# Nanobody substitutions against S100 calcium binding protein A13

Target, S100 calcium binding protein A13: MAAEPLTELELAIETVVTTFFTFAKQEGQKGSLSTREFKELVTQQLPHLLKDVGSLDEKMKSLDINQDSELKFNEYWRLIGELAKEMKKKKGRKK

Starting nanobody, numbered sequentially: QVQLQESGGGLVQAGGSLRLSCAASGSRFILILMGWYRQAPGKQRELVAVINGVVAKAADSVKGRFTISRDNAKNTVYLQMDSLRPEDTAVYYCNAATVLFDDTDYWGQGTQVTVSS

The two are predicted to dock like this:
């Protein structure tokens, strides 16, 4: 038997992880997102979940713990977690 | 033992086109994060394009002229290079990285692209 494919959940997790690296490879420190790369990731890949983001600069600042204008993977992971929590809240508040 | 094999390089006139292929073998799972880099003599290796399951992006220097794509059934990534210029002359390397089971980048041996004026 050939090696098994990834499950849908495993592939979803890998997609979240590797999407960070597709944007973080373009400029600045490799392995982190510059302000430009963060904005591109959000506008291109999260337009519906972050569509009411009036200030991506403020969102960047809230995620950027050491304020060096670069997001490390752990800071990106916090955004993913915030989005997941918002999705749970919306299900719990409707009706 | 992941192996990446580039093909499709060669000599082409300015304004012409080439399509590079990168076939992956020896991986237990389909490689998700793949890309193309290039290195001209005396220059640092630079990103050309990158792709995963949902994103395909070309670097600013080649945006609008180069397109990355993939065929998951063949575990192959492509670089379509249009409107080639002499400054695109370089060795082009396929790269794959996995973060799921180990933290290793894999590189092909490279294919030469030469664009004559």
């Amino acid at each position: 038997m050939a090696a098994e494919p990834l499950t849908e959940l495993e592939l979803a997790i890998e997609t979240v992880v590797t999407t960070f690296f597709t944007f973080a490879k373009q400029e600045g420190q490799k392995g982190s997102l510059s302000t430009r790369e963060f904005k591109e990731l959000v506008t291109q890949q999260l337009p519906h979940l972050l569509k009411d983001v009036g200030s991506l600069d403020e969102k960047m600042k809230s995620l950027d713990i050491n304020q060096d204008s670069e997001l490390k993977f752990n800071e990106y992971w916090r955004l993913i977690g915030e989005l997941a929590k918002e999705m749970k809240k919306k299900k719990g508040r409707k009706k | 033992q992941v192996q990446l094999q580039e093909s499709g390089g060669g000599l082409v006139q300015a304004g012409g086109s080439l399509r590079l292929s990168c076939a992956a073998s020896g991986s237990r799972f389909i490689l998700i994060l793949m890309g193309w880099y290039r290195q001209a003599p005396g220059k640092q290796r630079e990103l050309v394009a990158v792709i995963n399951g949902v994103v395909a992006k070309a670097a600013d220097s080649v945006k609008g002229r180069f397109t990355i794509s993939r065929d998951n059934a063949k575990n192959t990534v492509y670089l379509q290079m249009d409107s080639l210029r002499p400054e695109d002359t370089a060795v082009y390397y396929c790269n794959a990285a996995t973060v799921l089971f180990d933290d290793t980048d894999y590189w092909g041996q490279g294919t030469q692209v030469t664009v004559s004026s």

All structures and effects described here were computed, not measured, and real binding may differ.

## 1. Leu33Ile/Asn52Asp

In the nanobody's CDR1, Leu33 rested against target Thr18 and Phe21, while Asn52 in CDR2 hydrogen-bonded to target Thr18 and Thr19. The predicted consequence of Leu33Ile/Asn52Asp was greatly weakened binding. No reliable pose emerged. Aspartate lacks asparagine's hydrogen-bond donor, which may have mattered in this setting, but the two substitutions could not be separated.

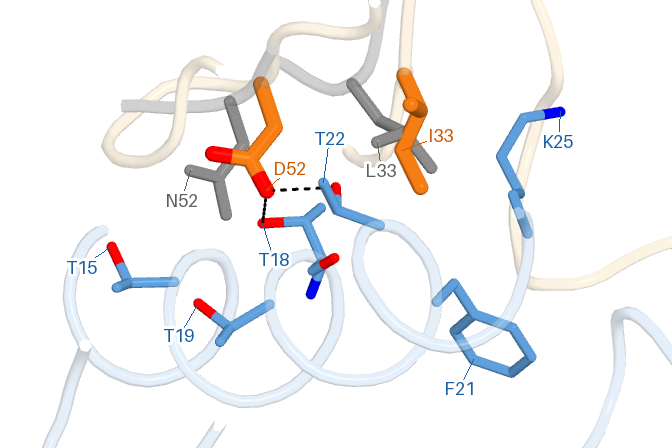
Leu33Ile/Asn52Asp near target Thr18, Thr19 and Phe21, with old side chains gray, new ones orange and target residues blue. The close-ups each come from a single predicted structure, whose polar contacts are dashed; the text follows the consensus of the predictions, so the two can differ.

## 2. Leu33Ile/Asn52Asp/Lys57Leu

The same pair was joined by a substitution at Lys57 in CDR2, which touched target Phe23 and Gln26 and formed a salt bridge with Glu40. Under these substitutions, predicted affinity went down. The binding geometry was again uncertain, though the smaller loss hinted that leucine suited position 57.

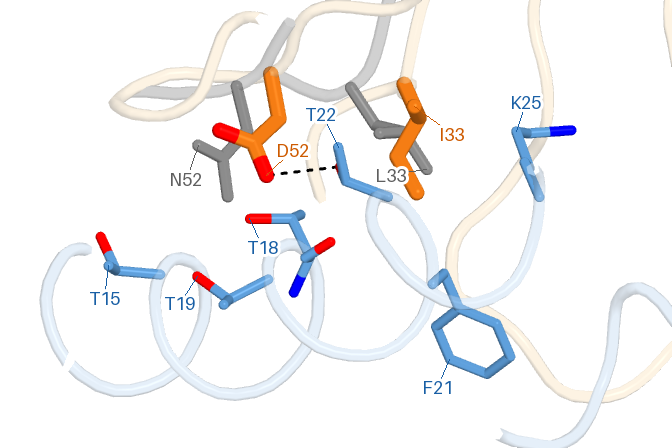
Leu33Ile and Asn52Asp beside target Thr18, Thr19 and Phe21.

## 3. Ile32Leu/Ala58Asp/Phe101Tyr

Ile32 in CDR1 lay against target Glu14 and Thr18; Ala58 and Phe101 had no lasting contacts. With these substitutions engineered in, the nanobody was expected to be a looser partner. The complex was too uncertain to reveal why, and the starting design remained the parent sequence.

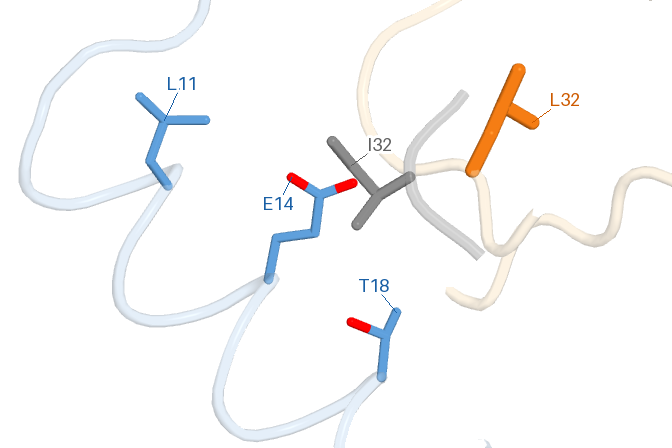
Ile32Leu beside target Leu11, Glu14 and Thr18.

## 4. Leu31His/Leu33Ile/Lys57Leu

Leu31 in CDR1 made no consistent contact, Leu33 met target Thr18 and Phe21, and Lys57 paired with target Glu40. The modelled consequence was strengthened binding, and this design became the parent sequence.

His31 reached target Leu6 and Leu11 and hydrogen-bonded to Glu14. Ile33 added target Lys25 to its neighbours, and Leu57 settled against target Thr22, Phe23 and Gln26. The nanobody's Lys63 took over the Glu40 salt bridge, despite approaching the like charge of target Arg36. Position 57 could thus plausibly give up its charge for nonpolar packing, though no substitution was tested alone.

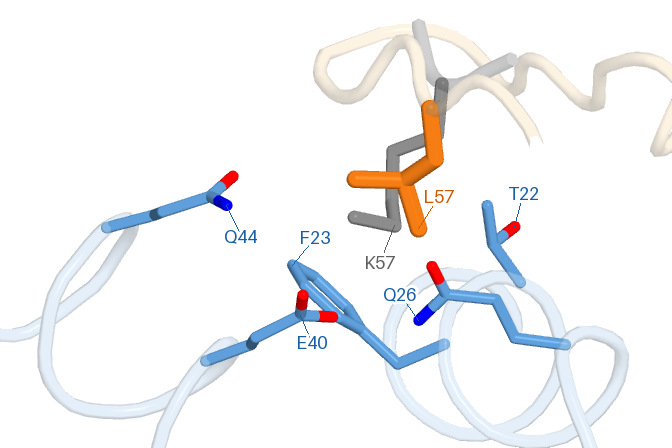
Lys57Leu among target Thr22, Phe23, Gln26 and Glu40.

## 5. Val55Ile/Ala58Tyr/Ala97Asp

Val55 in CDR2 contacted target Thr22, Phe23 and Gln45, while Ala58 and Ala97 only grazed target Gln26 and Lys25, respectively. Under these substitutions, computed affinity fell.

Asp97 formed a salt bridge with Lys25, Tyr58 stayed peripheral, and Ile55 traded Thr22 for Thr19. Asn52 switched its hydrogen bonding to target Thr22, and Val54 left target Thr15. That CDR2 rearrangement may have outweighed the new charge pair.

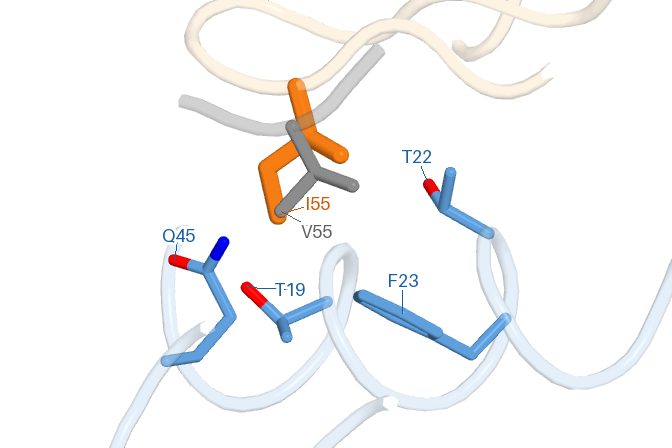
Val55Ile near target Thr19, Thr22, Phe23 and Gln45.

## 6. Val54His/Leu100Ile

Val54 in CDR2 sat against target Thr15, and Leu100 in CDR3 against target Glu14 and Val17. Carrying both substitutions, the nanobody was predicted to be a far looser partner. It found no dependable pose; the bulkier, more polar histidine may have fitted poorly, or branching near the backbone may have disturbed position 100.

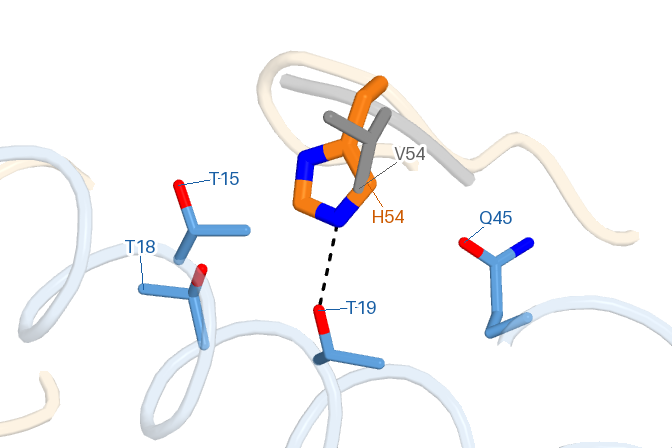
Val54His near target Thr15, Thr18 and Thr19.

## 7. Asn52Thr/Leu57Thr/Leu100Val

Asn52 bonded to target Thr18 and Thr19, Leu57 covered target Thr22, Phe23 and Gln26, and Leu100 met target Glu14 and Val17. The computed consequence was much weaker binding. No clear pose resulted, perhaps because the shorter replacements could not reach the same surfaces.

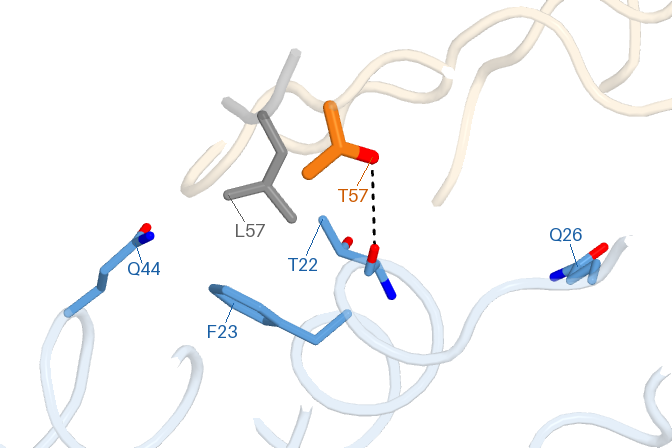
Leu57Thr beside target Thr22, Phe23 and Gln26.

## 8. Val55Ile/Leu100Ile

Val55 touched target Thr22, Phe23 and Gln45, and Leu100 touched target Glu14 and Val17. Under this pair, predicted affinity declined.

Ile55 again exchanged Thr22 for Thr19, while Ile100 left Val17 for Thr18. Leucine and isoleucine are equal in size but branch differently, so shape may have mattered for reaching the nonpolar Val17.

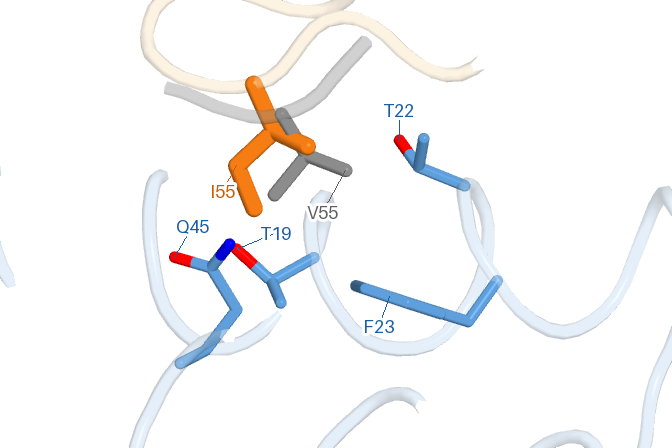
Val55Ile among target Thr19, Thr22, Phe23 and Gln45.

## 9. Ile33Leu/Leu100Ser

Ile33 spanned target Thr18, Phe21 and Lys25, while Leu100 leaned on target Glu14 and Val17. With these substitutions built in, the target was expected to find the nanobody a looser partner.

Leu33 shifted from Thr18 to Thr22, Ser100 held no stable contact, and Lys63 lost its salt bridge to target Glu40. Serine was probably too small and polar to replace leucine's packing.

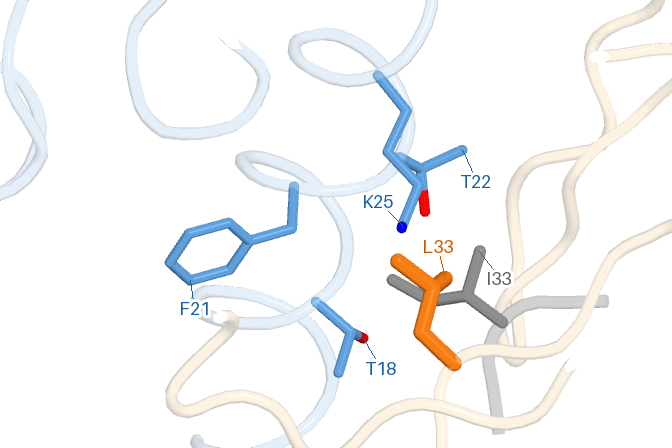
Ile33Leu near target Thr18, Phe21, Thr22 and Lys25.

## 10. Asn52Leu/Leu57Met

Asn52 hydrogen-bonded to target Thr18 and Thr19, and Leu57 adjoined target Thr22, Phe23 and Gln26. The predicted consequence was sharply weakened binding. The nanobody could not be placed reliably. Leucine's side chain cannot hydrogen-bond to threonine hydroxyls, a plausible cost, although the more flexible Met57 may also have contributed.

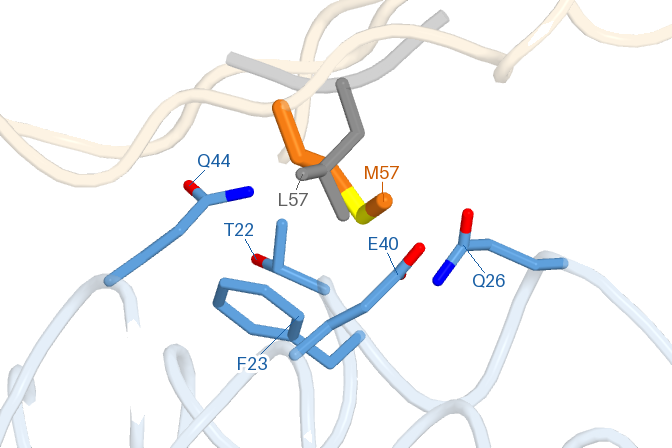
Leu57Met beside target Thr22, Phe23 and Gln26.

## 11. Gly53Arg/Val55Ile

Gly53 in CDR2 had no persistent contact, whereas Val55 met target Thr22, Phe23 and Gln45. Under Gly53Arg/Val55Ile, modelled affinity went up, making this the parent sequence.

Arg53 formed a salt bridge with target Glu14, lay along Leu11, and hydrogen-bonded to Thr15 and the Leu11 backbone. Ile55 added Thr19 while keeping Thr22. Asn52 moved its hydrogen bonding to target Thr22, and Asp105 paired with target Lys25. Arginine's long, positively charged side chain seemed well matched to this acidic spot, though its contribution was not isolated.

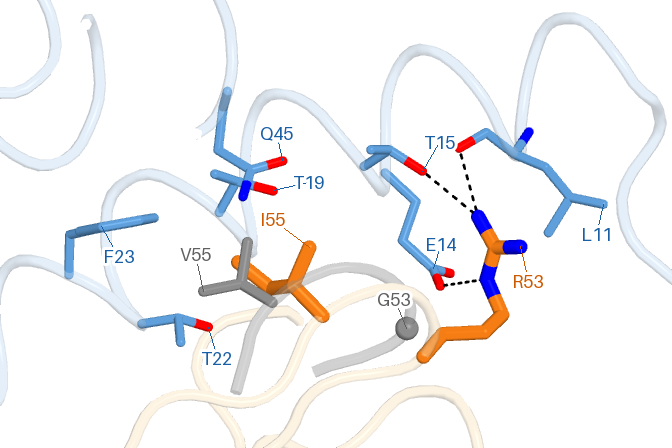
Gly53Arg and Val55Ile with target Leu11, Glu14, Thr15, Thr19 and Phe23.

## 12. His31Ser/Ile55Thr/Val99Pro

His31 touched target Leu6 and bonded to Glu14, Ile55 covered target Thr19, Thr22, Phe23 and Gln45, and Val99 in CDR3 met target Phe21. Engineered this way, the nanobody was predicted to be a looser partner.

Ser31 kept the Glu14 bond but lost Leu6, Thr55 bonded to Gln45 but lost Thr19, and Pro99 retained Phe21. Arg53 also let go of target Leu11. Hydrogen bonds from smaller side chains apparently could not offset the lost packing.

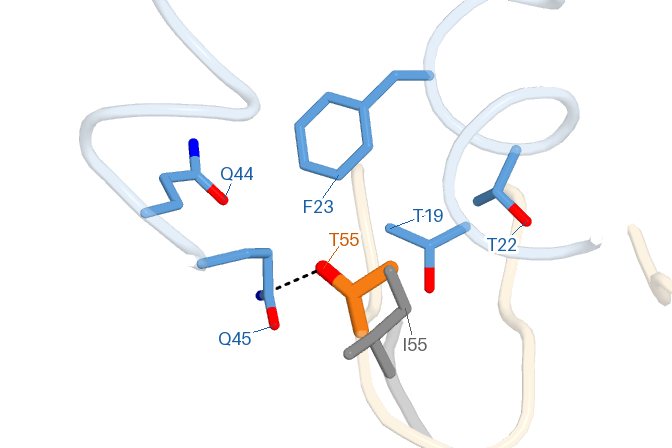
Ile55Thr near target Thr19, Thr22, Phe23 and Gln45.

## 13. Ile30Ser/Ala97Thr

Ile30 in CDR1 only brushed target Glu14, as Ala97 in CDR3 did target Lys25. The expected consequence was weakened binding.

Ser30 stayed marginal. Thr97 and framework Tyr37 hydrogen-bonded to Lys25, but Asp105 lost its salt bridge there. As with Ala97Asp, a direct link from position 97 came without a predicted gain, here possibly because it displaced another partner.

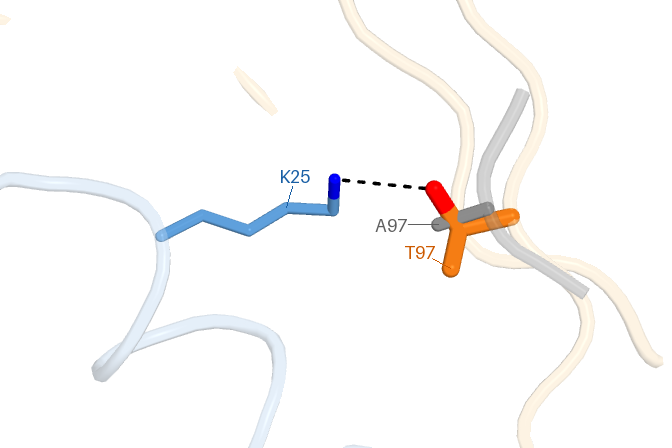
Ala97Thr beside target Lys25.

## 14. Asn52Asp/Ile55Leu

Asn52 now touched target Thr18 and bonded to Thr22, while Ile55 contacted target Thr19, Thr22, Phe23 and Gln45. Under this pair, computed affinity rose, and the design became the parent sequence.

Both new residues kept the same partners, while Tyr37 gained a hydrogen bond to target Lys25 and Leu57 regained target Gln26. The contacts did not clearly explain the result. Asn52Asp had appeared in designs 1 and 2, when position 52 bonded to Thr18 and Thr19; accepting a hydrogen bond from Thr22, next to the positive Arg53, may have suited aspartate better.

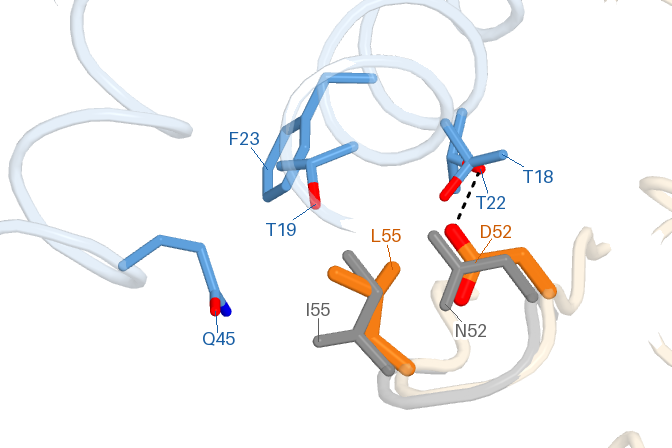
Asn52Asp and Ile55Leu among target Thr18, Thr19, Thr22, Phe23 and Gln45.

## 15. Leu55Ile/Ala58Tyr/Thr104Arg

Leu55 rested on target Thr19, Thr22, Phe23 and Gln45; Ala58 and Thr104 had no regular contacts. With these substitutions introduced, the target was predicted to hold the nanobody more loosely.

Ile55 lost Thr22, Tyr58 merely skimmed target Gln26, and Arg104 found no steady partner. Leu47 and Leu100 lost target Lys25 and Thr18, respectively. The larger side chains seemed to add little while packing thinned elsewhere.

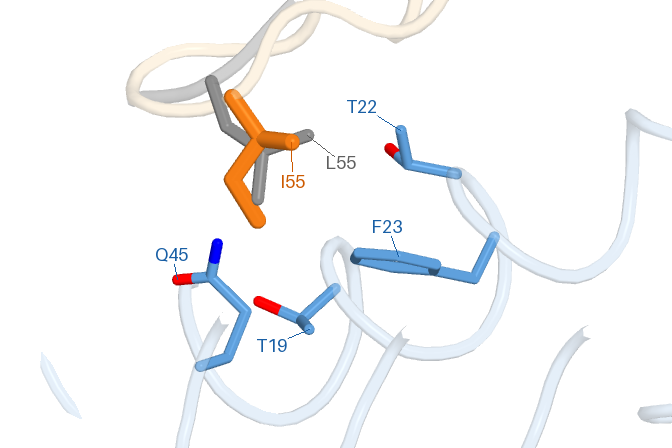
Leu55Ile beside target Thr19, Thr22, Phe23 and Gln45.

## 16. Ile33Leu/Arg53Thr/Leu57Phe

Ile33 contacted target Thr18, Phe21 and Lys25, Arg53 engaged target Leu11, Glu14 and Thr15, and Leu57 met target Thr22, Phe23 and Gln26. The modelled consequence was severely weakened binding. No trustworthy pose remained. Threonine lacks arginine's reach and charge, a likely cost, though the other substitutions may have added to it.

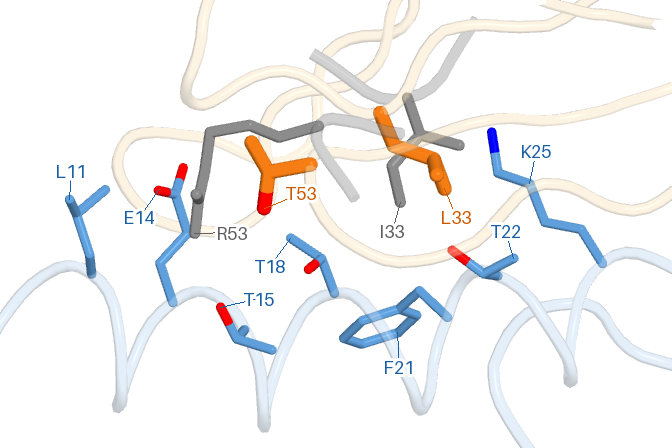
Ile33Leu and Arg53Thr near target Leu11, Glu14, Thr15, Thr18 and Phe21.

## What the predictions favored

Design 14 was the best overall, carrying Leu31His/Leu33Ile/Asn52Asp/Gly53Arg/Val55Leu/Lys57Leu. It was predicted to bind far better than the starting nanobody, with moderate confidence in its interface.

Final sequence: QVQLQESGGGLVQAGGSLRLSCAASGSRFIHIIMGWYRQAPGKQRELVAVIDRVLALAADSVKGRFTISRDNAKNTVYLQMDSLRPEDTAVYYCNAATVLFDDTDYWGQGTQVTVSS

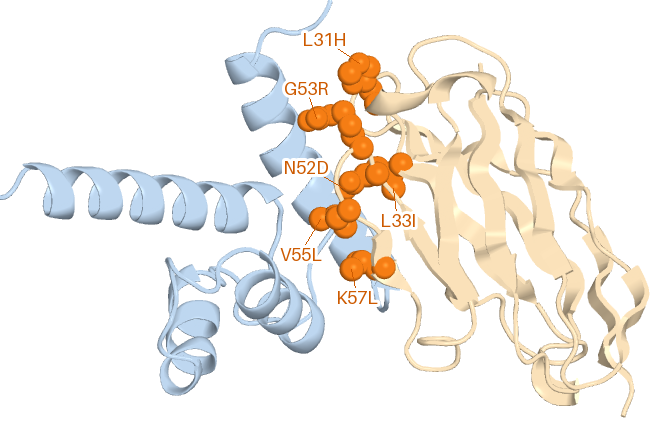
The final complex, with the target pale blue, the nanobody pale orange and side chains differing from the start as orange spheres.

The predictions favored aliphatic side chains along the target's helical face: Ile33 and Val99 at target Phe21, Leu55 and Leu57 at target Phe23, and Leu100 at target Val17. Around target Glu14, they favored hydrogen-bond donors large enough to pack as well, namely His31 and Arg53. Position 52 appeared to need a hydrogen-bonding side chain, with aspartate favored only in the later background. Charge pairs completed the interface, with the nanobody's Asp60 meeting target Arg36, Lys63 meeting Glu40, and Asp105 meeting Lys25 and Lys30.

Designs fared worse when they shrank residues 31, 53, 55 or 57, replaced Leu100, put leucine or threonine at 52 or histidine at 54, or enlarged Ala58 or Ala97. Because substitutions always came in groups, these are combinations to avoid rather than verdicts on single residues.